Scientist: The target is Peptidase M15, or possibly one domain of it: MRLTPHFSVEEFVASQTADRRDIDNSLTSNLLESARNTCNGLEQVRSLLGNLPILISSGYRSLELNRAVGGSKSSQHMLAQAVDFTCPGFGSVAHAIEKIMQSDIQYDQLIREFATIPGRGWVHISFTLLPPRKQVLIIDATGVRAYA

The starting design is a minibinder of 66 residues: NDDDEKPDRVVDLAGYKVRMTKSAAKDFKALVNGEMPKPGRAEAIAKVAKYLDYEEFFIFMSLVMQ

The two are predicted to dock like this:
């Protein structure tokens, strides 16, 4: 099922941990509005980054999945409000973050996660149905800090 | 260095069995036990990360950062 033109429920809920541990990571009907809002935000990101493929590593996480992967107890992934992604066709995670920061896209959180580790790193972006914080952070091995 | 070593060690990552080289397994154990000195820590993390998928890496970093 498609949530938006380029993003499906299947890719939004996909998890290797959920499959290996038989965790139900199905999107519940009460979260469909948030999931569509998040994927609409991600459509804006896709357009901003040149209409190149957005590769989702993690979207929705059920409570059980979030625990299994060691996610925060307050994770917006559990609210269907967050996506971890890369866009290799556009460039580095750092470049994508800077492009998004300079845009008018109304994200709630924008986080550069583990981008200095070779072969790793991703963008964490969230969208709410409420007024957004427009908060920009860096997470790396030393901890969490404001981007600037 | 690590490119020439065969991945013949298995480590336990929060209930997952992960195969990696002897060198990476040594670094994995030091990192998760908080025994890695700051010089070389970033390189050790990168070495271990070569053997982890996205969710395994996420779990690994949560342990290292405790």
């Amino acid at each position: 099922m498609r949530l938006t033109p380029h993003f499906s429920v299947e890719e939004f809920v996909a998890s290797q941990t959920a499959d290996r541990r038989d965790i139900d990571n199905s999107l519940t009907s009460n979260l469909l509005e948030s999931a569509r809002n998040t994927c609409n935000g991600l459509e804006q990101v896709r357009s901003l980054l040149g209409n190149l493929p957005i590769l989702i590593s993690s979207g929705y996480r059920s409570l059980e999945l979030n625990r299994a992967v060691g996610g925060s107890k307050s994770s917006q992934h559990m609210l269907a409000q967050a996506v971890d992604f890369t866009c290799p066709g556009f460039g580095s995670v750092a470049h994508a973050i800077e492009k998004i920061m300079q845009s008018d896209i109304q994200y709630d959180q924008l986080i550069r996660e583990f981008a200095t580790i070779p072969g790793r790193g991703w963008v964490h972006i969230s969208f709410t149905l409420l007024p957004p914080r427009k908060q920009v952070l860096i997470i790396d091995a030393t901890g969490v800090r404001a981007y600037a | 260095n690590d490119d020439d070593e065969k991945p013949d060690r298995v480590v336990d990552l929060a209930g997952y069995k992960v195969r990696m080289t002897k060198s990476a397994a040594k670094d994995f154990k030091a990192l998760v036990n908080g025994e890695m000195p700051k010089p070389g820590r970033a390189e050790a993390i990168a070495k271990v990360a070569k053997y982890l998928d996205y969710e395994e890496f996420f779990i690994f970093m949560s342990l290292v950062m405790q």

Colleague: All structures and effects on binding here come from a computer model's assessment of the interface, and none is measured.

Scientist: What happens with aspartate in place of the binder's Phe57?

Colleague: That design is a poorer predicted binder than the start. Phe57, in the binder's third helix, rests against the target's Phe114, Ile117, Arg120 and Trp122. With aspartate the model cannot place the binder reliably, so there are no new contacts to read. A small, charged side chain probably suits this largely nonpolar patch badly, even with an arginine nearby.

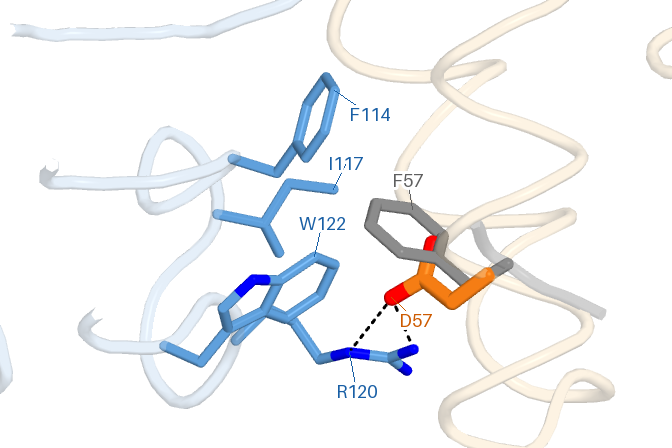
Aspartate in place of the binder's Phe57, by Phe114, Ile117, Arg120 and Trp122, with the old side chain gray, the new one orange and target residues blue. In every panel, a dashed line is a polar contact in that particular model; some don't hold up in repeat predictions, and the text doesn't count them.

Scientist: And asparagine in place of Glu55, on the same helix?

Colleague: It is strongly disfavored by the calculation. Glu55 hydrogen-bonds to the target's Ser15 and Thr17 and to the backbone of Gln16 and Thr17, while also leaning on Val69. The variant has no dependable binding position. Asparagine is shorter and uncharged, so it presumably cannot reproduce that network.

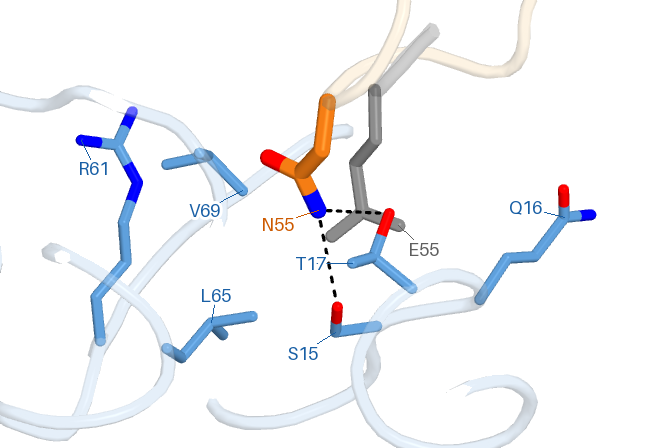
Asparagine in place of Glu55, near the target's Ser15, Gln16 and Thr17.

Scientist: What about arginine in place of Ala49, in the binder's second helix?

Colleague: It is expected to be a much weaker binder. Ala49 sits against the target's Arg120, and after the substitution the model finds no convincing complex. A long, positive side chain could both crowd and repel that arginine.

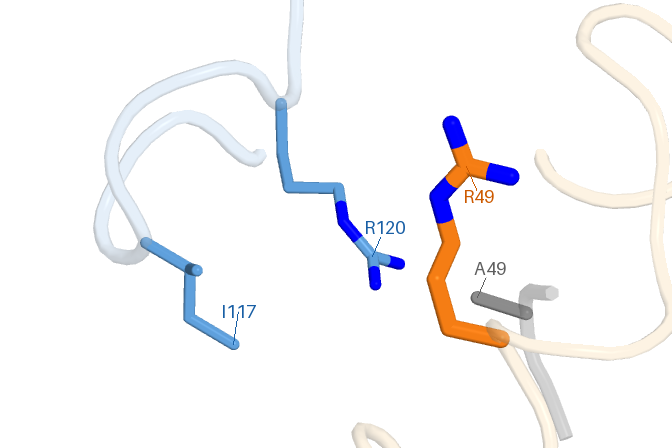
Arginine in place of Ala49, beside the target's Ile117 and Arg120.

Scientist: Suppose the binder has isoleucine in place of Glu55 and leucine in place of Phe57.

Colleague: The pair is far inferior by the score, and the binder's placement is uncertain. Isoleucine cannot make the glutamate's hydrogen bonds, and leucine offers less surface than phenylalanine to the target's Phe114 and Trp122. Either could hurt, and this design does not separate them.

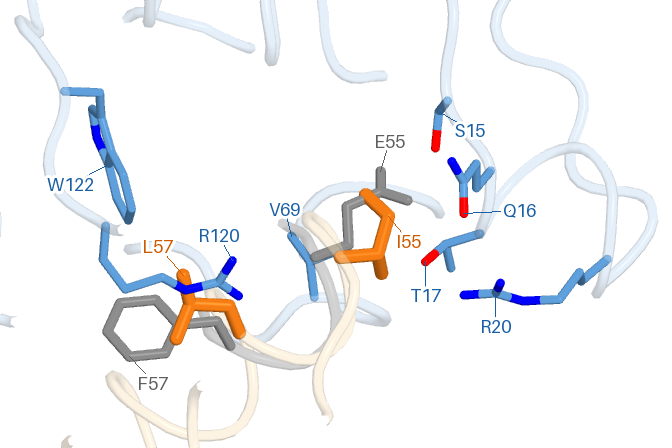
Isoleucine in place of Glu55 and leucine in place of Phe57, laid onto the earlier pose near the target's Ser15, Thr17, Arg120 and Trp122.

Scientist: How does the binder fare with lysine in place of Arg41 and lysine in place of Glu55?

Colleague: Together they are predicted to impair binding severely, and no reliable pose emerges. Arg41, in the second helix, only grazes the target's Ala141. I suspect position 55 more, since lysine puts a hydrogen-bond donor where the target's backbone seems to need an acceptor, but neither substitution is isolated.

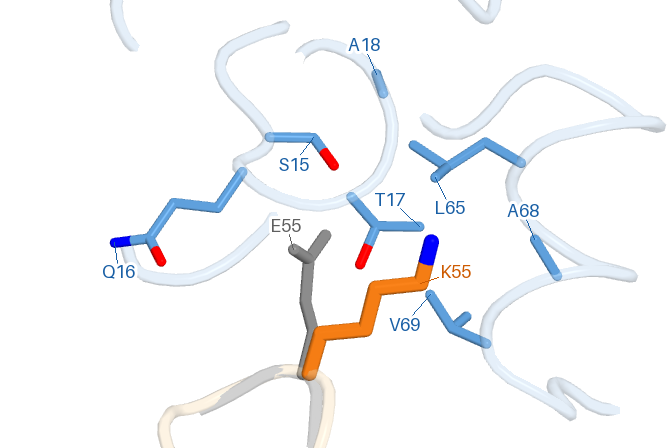
Lysine in place of Glu55, laid onto the earlier pose by the target's Ser15, Gln16 and Thr17.

Scientist: What does arginine in place of the binder's Tyr54 do?

Colleague: It gives a poorer predicted binder. This third-helix tyrosine lies against the target's Ser57, Ser58, Asp84 and Trp122, and hydrogen-bonds to Asp84. Arginine might seem a natural partner for that aspartate, yet the model settles on no clear arrangement. The site may need a compact ring along with a polar group.

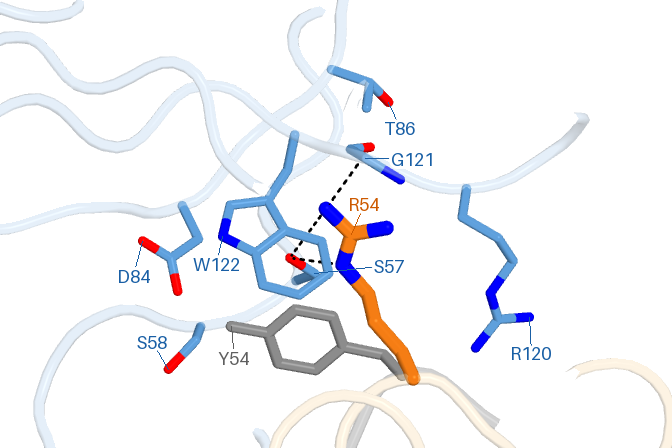
Arginine in place of Tyr54, among the target's Ser57, Ser58, Asp84 and Trp122.

Scientist: And leucine in place of Glu55, by itself?

Colleague: That design is expected to be a far weaker binder, with no trustworthy pose. Leucine could in principle touch the target's Val69, but its side chain cannot hydrogen-bond to Ser15 or Thr17. Nonpolar bulk apparently does not compensate.

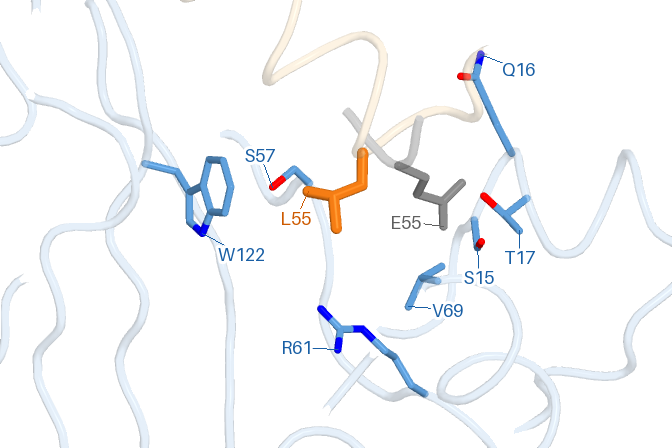
Leucine in place of Glu55, near the target's Ser15, Gln16, Thr17 and Val69.

Scientist: What about phenylalanine in place of Ile59, also in the third helix?

Colleague: It is favored by the calculation and becomes the running best. Isoleucine touches only the target's Val69, whereas the ring extends to Gly70. Elsewhere, the binder's Arg41 gains a hydrogen bond to the backbone of the target's Ala141, its Phe58 meets the target's Arg61, and its Met65 meets Ile139. The broader side chain probably covers this edge of the site better and helps seat the helix.

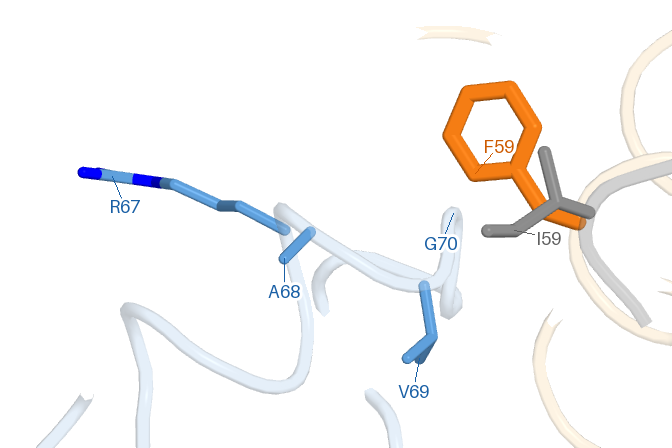
Phenylalanine in place of Ile59, by the target's Ala68, Val69 and Gly70.

Scientist: From that running best, what follows with proline in place of Arg19 and isoleucine in place of Phe59?

Colleague: The design is far inferior by the score. Isoleucine retains the target's Val69 but gives up Gly70. Position 19, in the binder's second strand, makes no lasting target contact with either residue. Undoing the previous gain seems too little to explain the drop, so proline, which lacks a backbone NH, may be disturbing the binder's sheet.

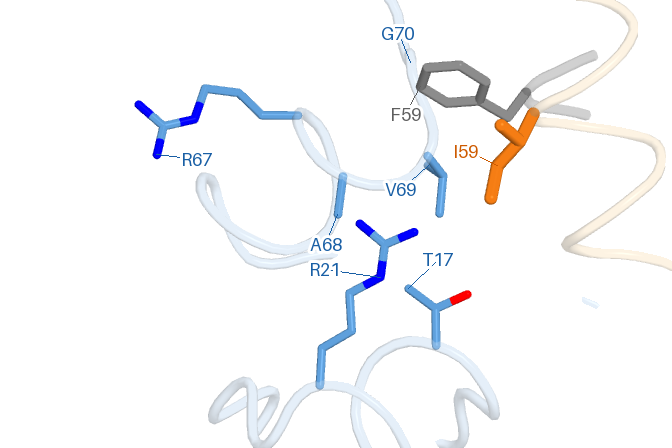
Isoleucine in place of Phe59, with the target's Ala68, Val69 and Gly70 among the residues drawn.

Scientist: And serine in place of Met65, near the binder's C-terminus?

Colleague: It is predicted to impair binding. Methionine lies against the target's Phe114, Ile139 and Gly143, while serine merely brushes Phe114, Asp140 and Ala141. The binder's Met61 picks up the target's Ile117, but that apparently does not make up for the long nonpolar side chain.

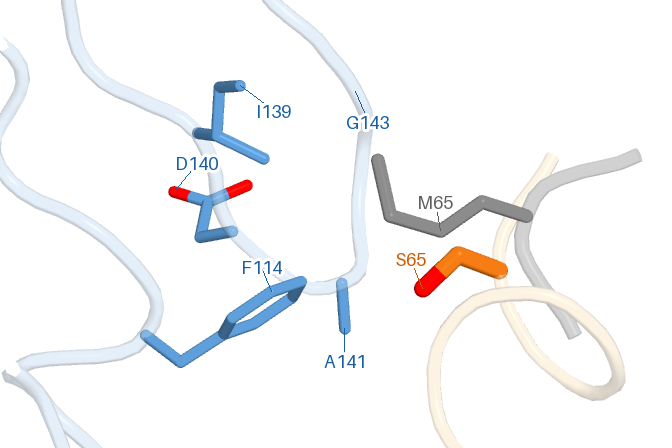
Serine in place of Met65, near the target's Phe114, Ile139, Asp140, Ala141 and Gly143.

Scientist: Take phenylalanine in place of the binder's Tyr16, with methionine in place of Ala46.

Colleague: The combination is disfavored by the calculation. Tyr16, in the second strand, hydrogen-bonds to the target's Thr17; phenylalanine loses that bond while resting on Thr17 and Arg21. In the second helix, methionine makes firmer contact with the target's Pro118 than alanine does. The lost polar interaction may outweigh the added packing, though either substitution could be responsible.

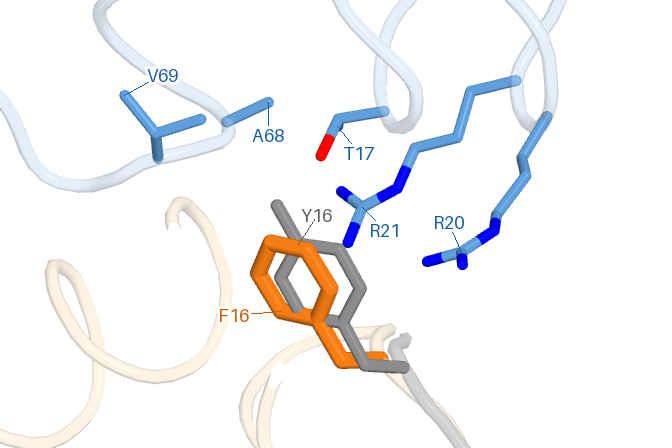
Phenylalanine in place of Tyr16, by the target's Thr17, Arg20 and Arg21.

Scientist: What about aspartate in place of Tyr16, with glutamine in place of Glu56?

Colleague: This design is expected to be a stronger binder, and both substitutions enter the running best. Asp16 exchanges the tyrosine's contacts with the target's Thr17 for salt bridges to Arg20 and Arg21. Gln56, in the third helix, gives up the glutamate's salt bridge and hardly reaches Arg20. The binder's Ala46, Asp53 and Met61 gain contacts with the target's Pro118, Gln16 and Ile117, respectively, while its Phe58 loses Arg61. A negative charge that serves both arginines is a plausible reason, but the credit belongs to the pair.

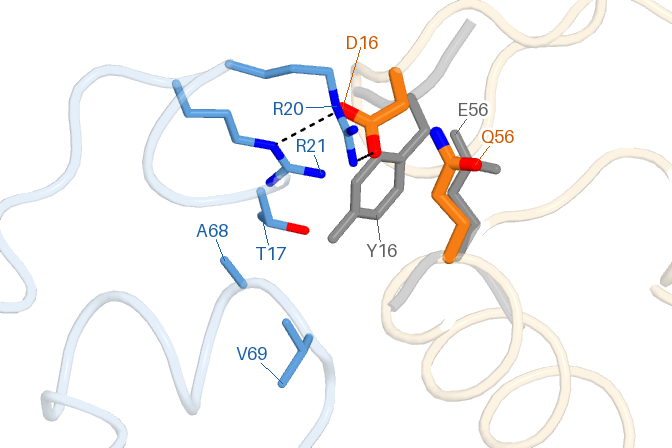
Aspartate in place of Tyr16 and glutamine in place of Glu56, near the target's Thr17, Arg20 and Arg21.

Scientist: Next, aspartate in place of Leu52, in the loop before the binder's third helix?

Colleague: It is a much poorer predicted binder, and the model cannot position it with confidence. Leu52 hydrogen-bonds to the target's Arg120 through its backbone, which aspartate could also do, so the contacts don't explain this. The leucine side chain may help hold the loop in shape.

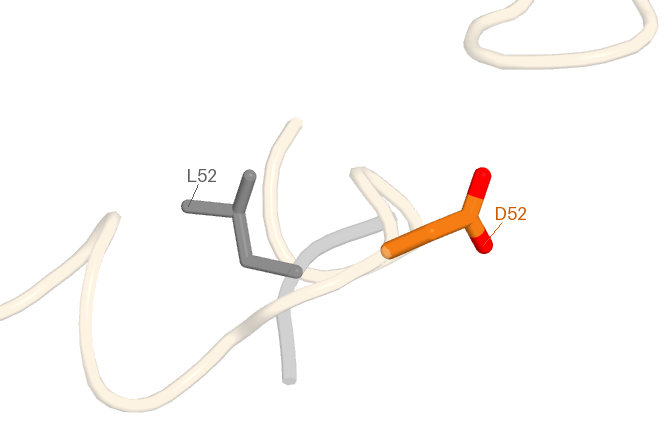
Aspartate in place of Leu52, laid onto the earlier pose, with no target residue close enough to draw.

Scientist: How does leucine in place of Glu55 fare in the current running best?

Colleague: Again it is strongly disfavored by the calculation, with no credible pose. Glu55 still bonds to the target's Ser15, Gln16 and Thr17 in this background, and the gains elsewhere do not appear to make it dispensable.

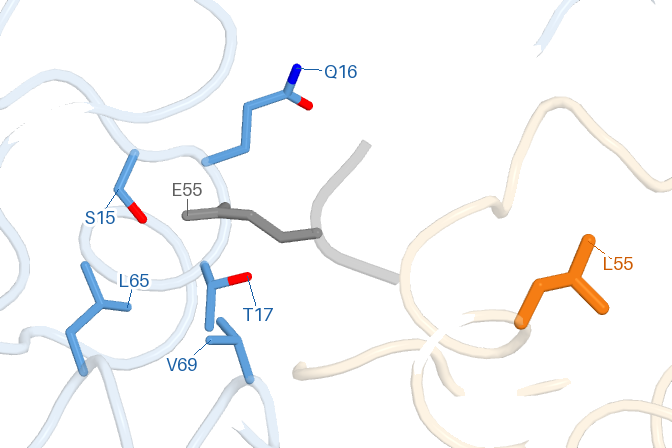
Leucine in place of Glu55, laid onto the earlier pose near the target's Ser15, Gln16, Thr17 and Val69.

Scientist: And leucine in place of the binder's Phe58?

Colleague: It is predicted to improve binding, and is carried into the running best. Leucine keeps the target's Val69 and Trp122 but lets go of Gly71. The binder's Tyr54 gains a hydrogen bond to the target's Arg61, Phe59 forms a backbone-to-backbone hydrogen bond with Val69, and Ser62 meets Gly70. The binder's Asp53 and Met61 lose their contacts with the target's Gln16 and Ile117. The smaller side chain may let the third helix settle closer on the Val69 side.

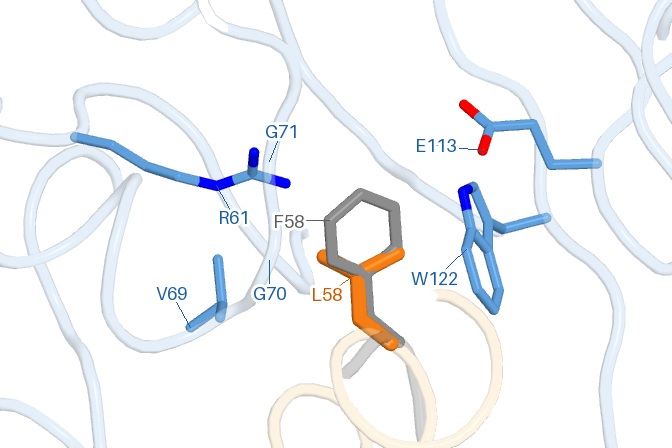
Leucine in place of Phe58, among the target's Arg61, Val69, Gly70, Gly71 and Trp122.

Scientist: What happens with proline in place of the binder's Asp16?

Colleague: The design is inferior by the score. The salt bridges to the target's Arg20 and Arg21 give way to glancing contact. That supports a role for the negative charge, although proline could also distort the strand.

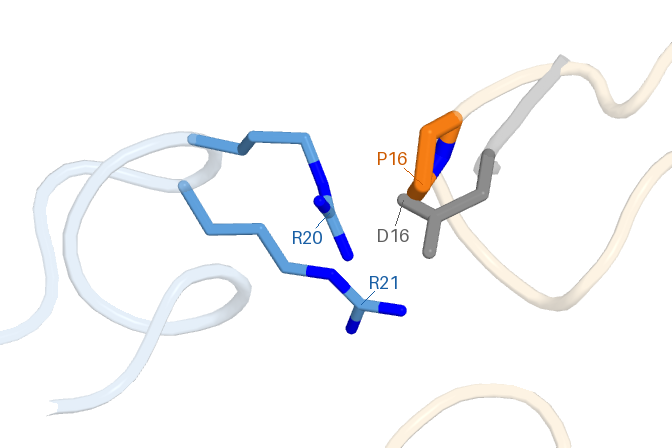
Proline in place of Asp16, beside the target's Arg20 and Arg21.

Scientist: And arginine in place of Glu55?

Colleague: It is expected to be a far weaker binder, and its placement is unresolved. Arginine is bulkier and oppositely charged, and cannot accept hydrogen bonds from the backbone of the target's Gln16 and Thr17. As with the other replacements here, the likely problem is the missing carboxylate.

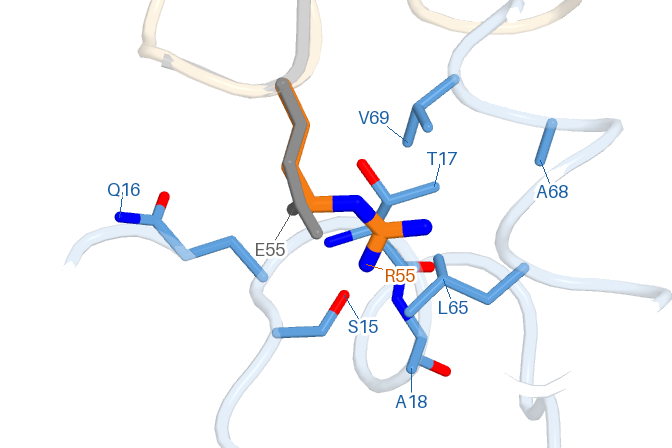
Arginine in place of Glu55, laid onto the earlier pose by the target's Ser15, Gln16 and Thr17.

Scientist: What about histidine in place of Tyr54?

Colleague: It is about level by the score, so the running best keeps tyrosine. Histidine preserves the hydrogen bond to the target's Asp84 and the packing on Ser57 and Trp122. It loses Arg61 and Ser58 but adds a hydrogen bond to Ser57. The binder's Ala49 now touches the target's Arg120 without the backbone hydrogen bond it has in the running best, and Asp53 regains Gln16. Either polar ring seems to fit here, where arginine does not.

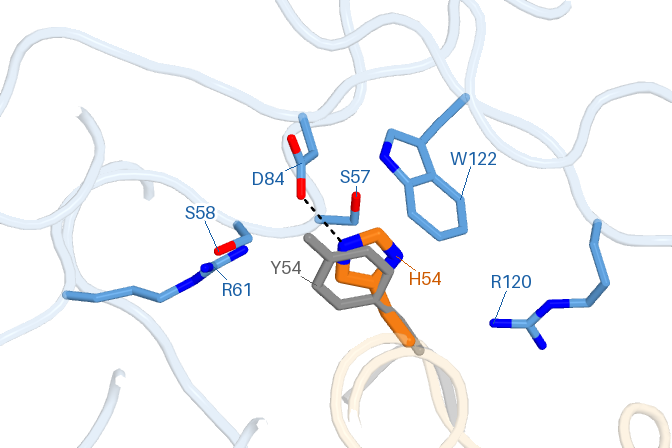
Histidine in place of Tyr54, near the target's Ser57, Ser58, Arg61, Asp84 and Trp122.

Scientist: And histidine in place of the binder's Phe57?

Colleague: That is predicted to impair binding greatly. Histidine hydrogen-bonds to the target's Arg120 and stays on Trp122, but loses Phe114 and Ile117. The second helix's contacts also change: Ile45 moves from the target's Ile117 to Ala141, Ala46 meets Ile117, and Arg41 loses its hydrogen bond. Taken with the aspartate result, this suggests the patch needs a large nonpolar face.

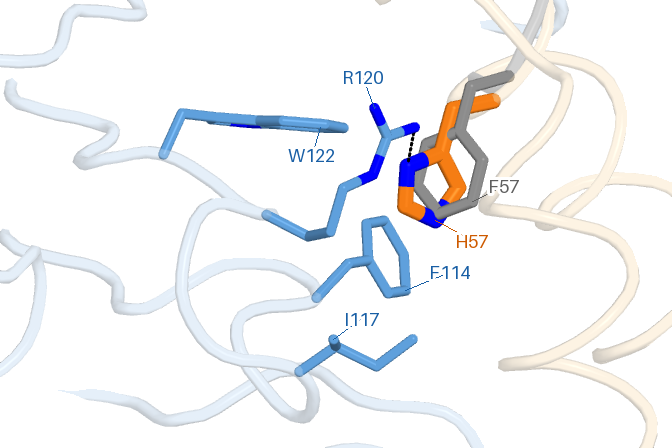
Histidine in place of Phe57, by the target's Phe114, Ile117, Arg120 and Trp122.

Scientist: Which design comes out best overall?

Colleague: The one with aspartate in place of Tyr16, glutamine in place of Glu56, leucine in place of Phe58 and phenylalanine in place of Ile59. It is a far better predicted binder than the start, and the model is confident of its interface.

Its sequence is: NDDDEKPDRVVDLAGDKVRMTKSAAKDFKALVNGEMPKPGRAEAIAKVAKYLDYEQFLFFMSLVMQ

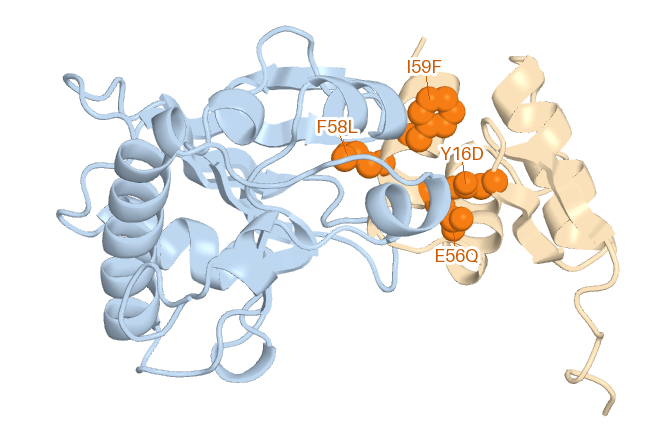
The whole final complex, with the target pale blue, the binder pale orange and the side chains that differ from the start as orange spheres.

Scientist: So what does this target want from a binder?

Colleague: The predictions favor an interface carried mainly by the binder's third helix. They favor glutamate at 55 for the target's Ser15 to Thr17, phenylalanine at 57 for the patch around Phe114, Ile117 and Trp122, and a polar ring, tyrosine or histidine, at 54 for Asp84. Around the target's Val69, they prefer leucine at binder position 58 and phenylalanine at 59, and methionine at 65 suits Phe114. Outside that helix, they favor aspartate at 16 facing the target's Arg20 and Arg21, seen alongside glutamine at 56, with a small residue at 49 and leucine at 52.

They disfavor every tested replacement of Glu55, polar side chains at 57, serine at 65, arginine at 49 or 54, aspartate at 52, and proline in the binder's second strand.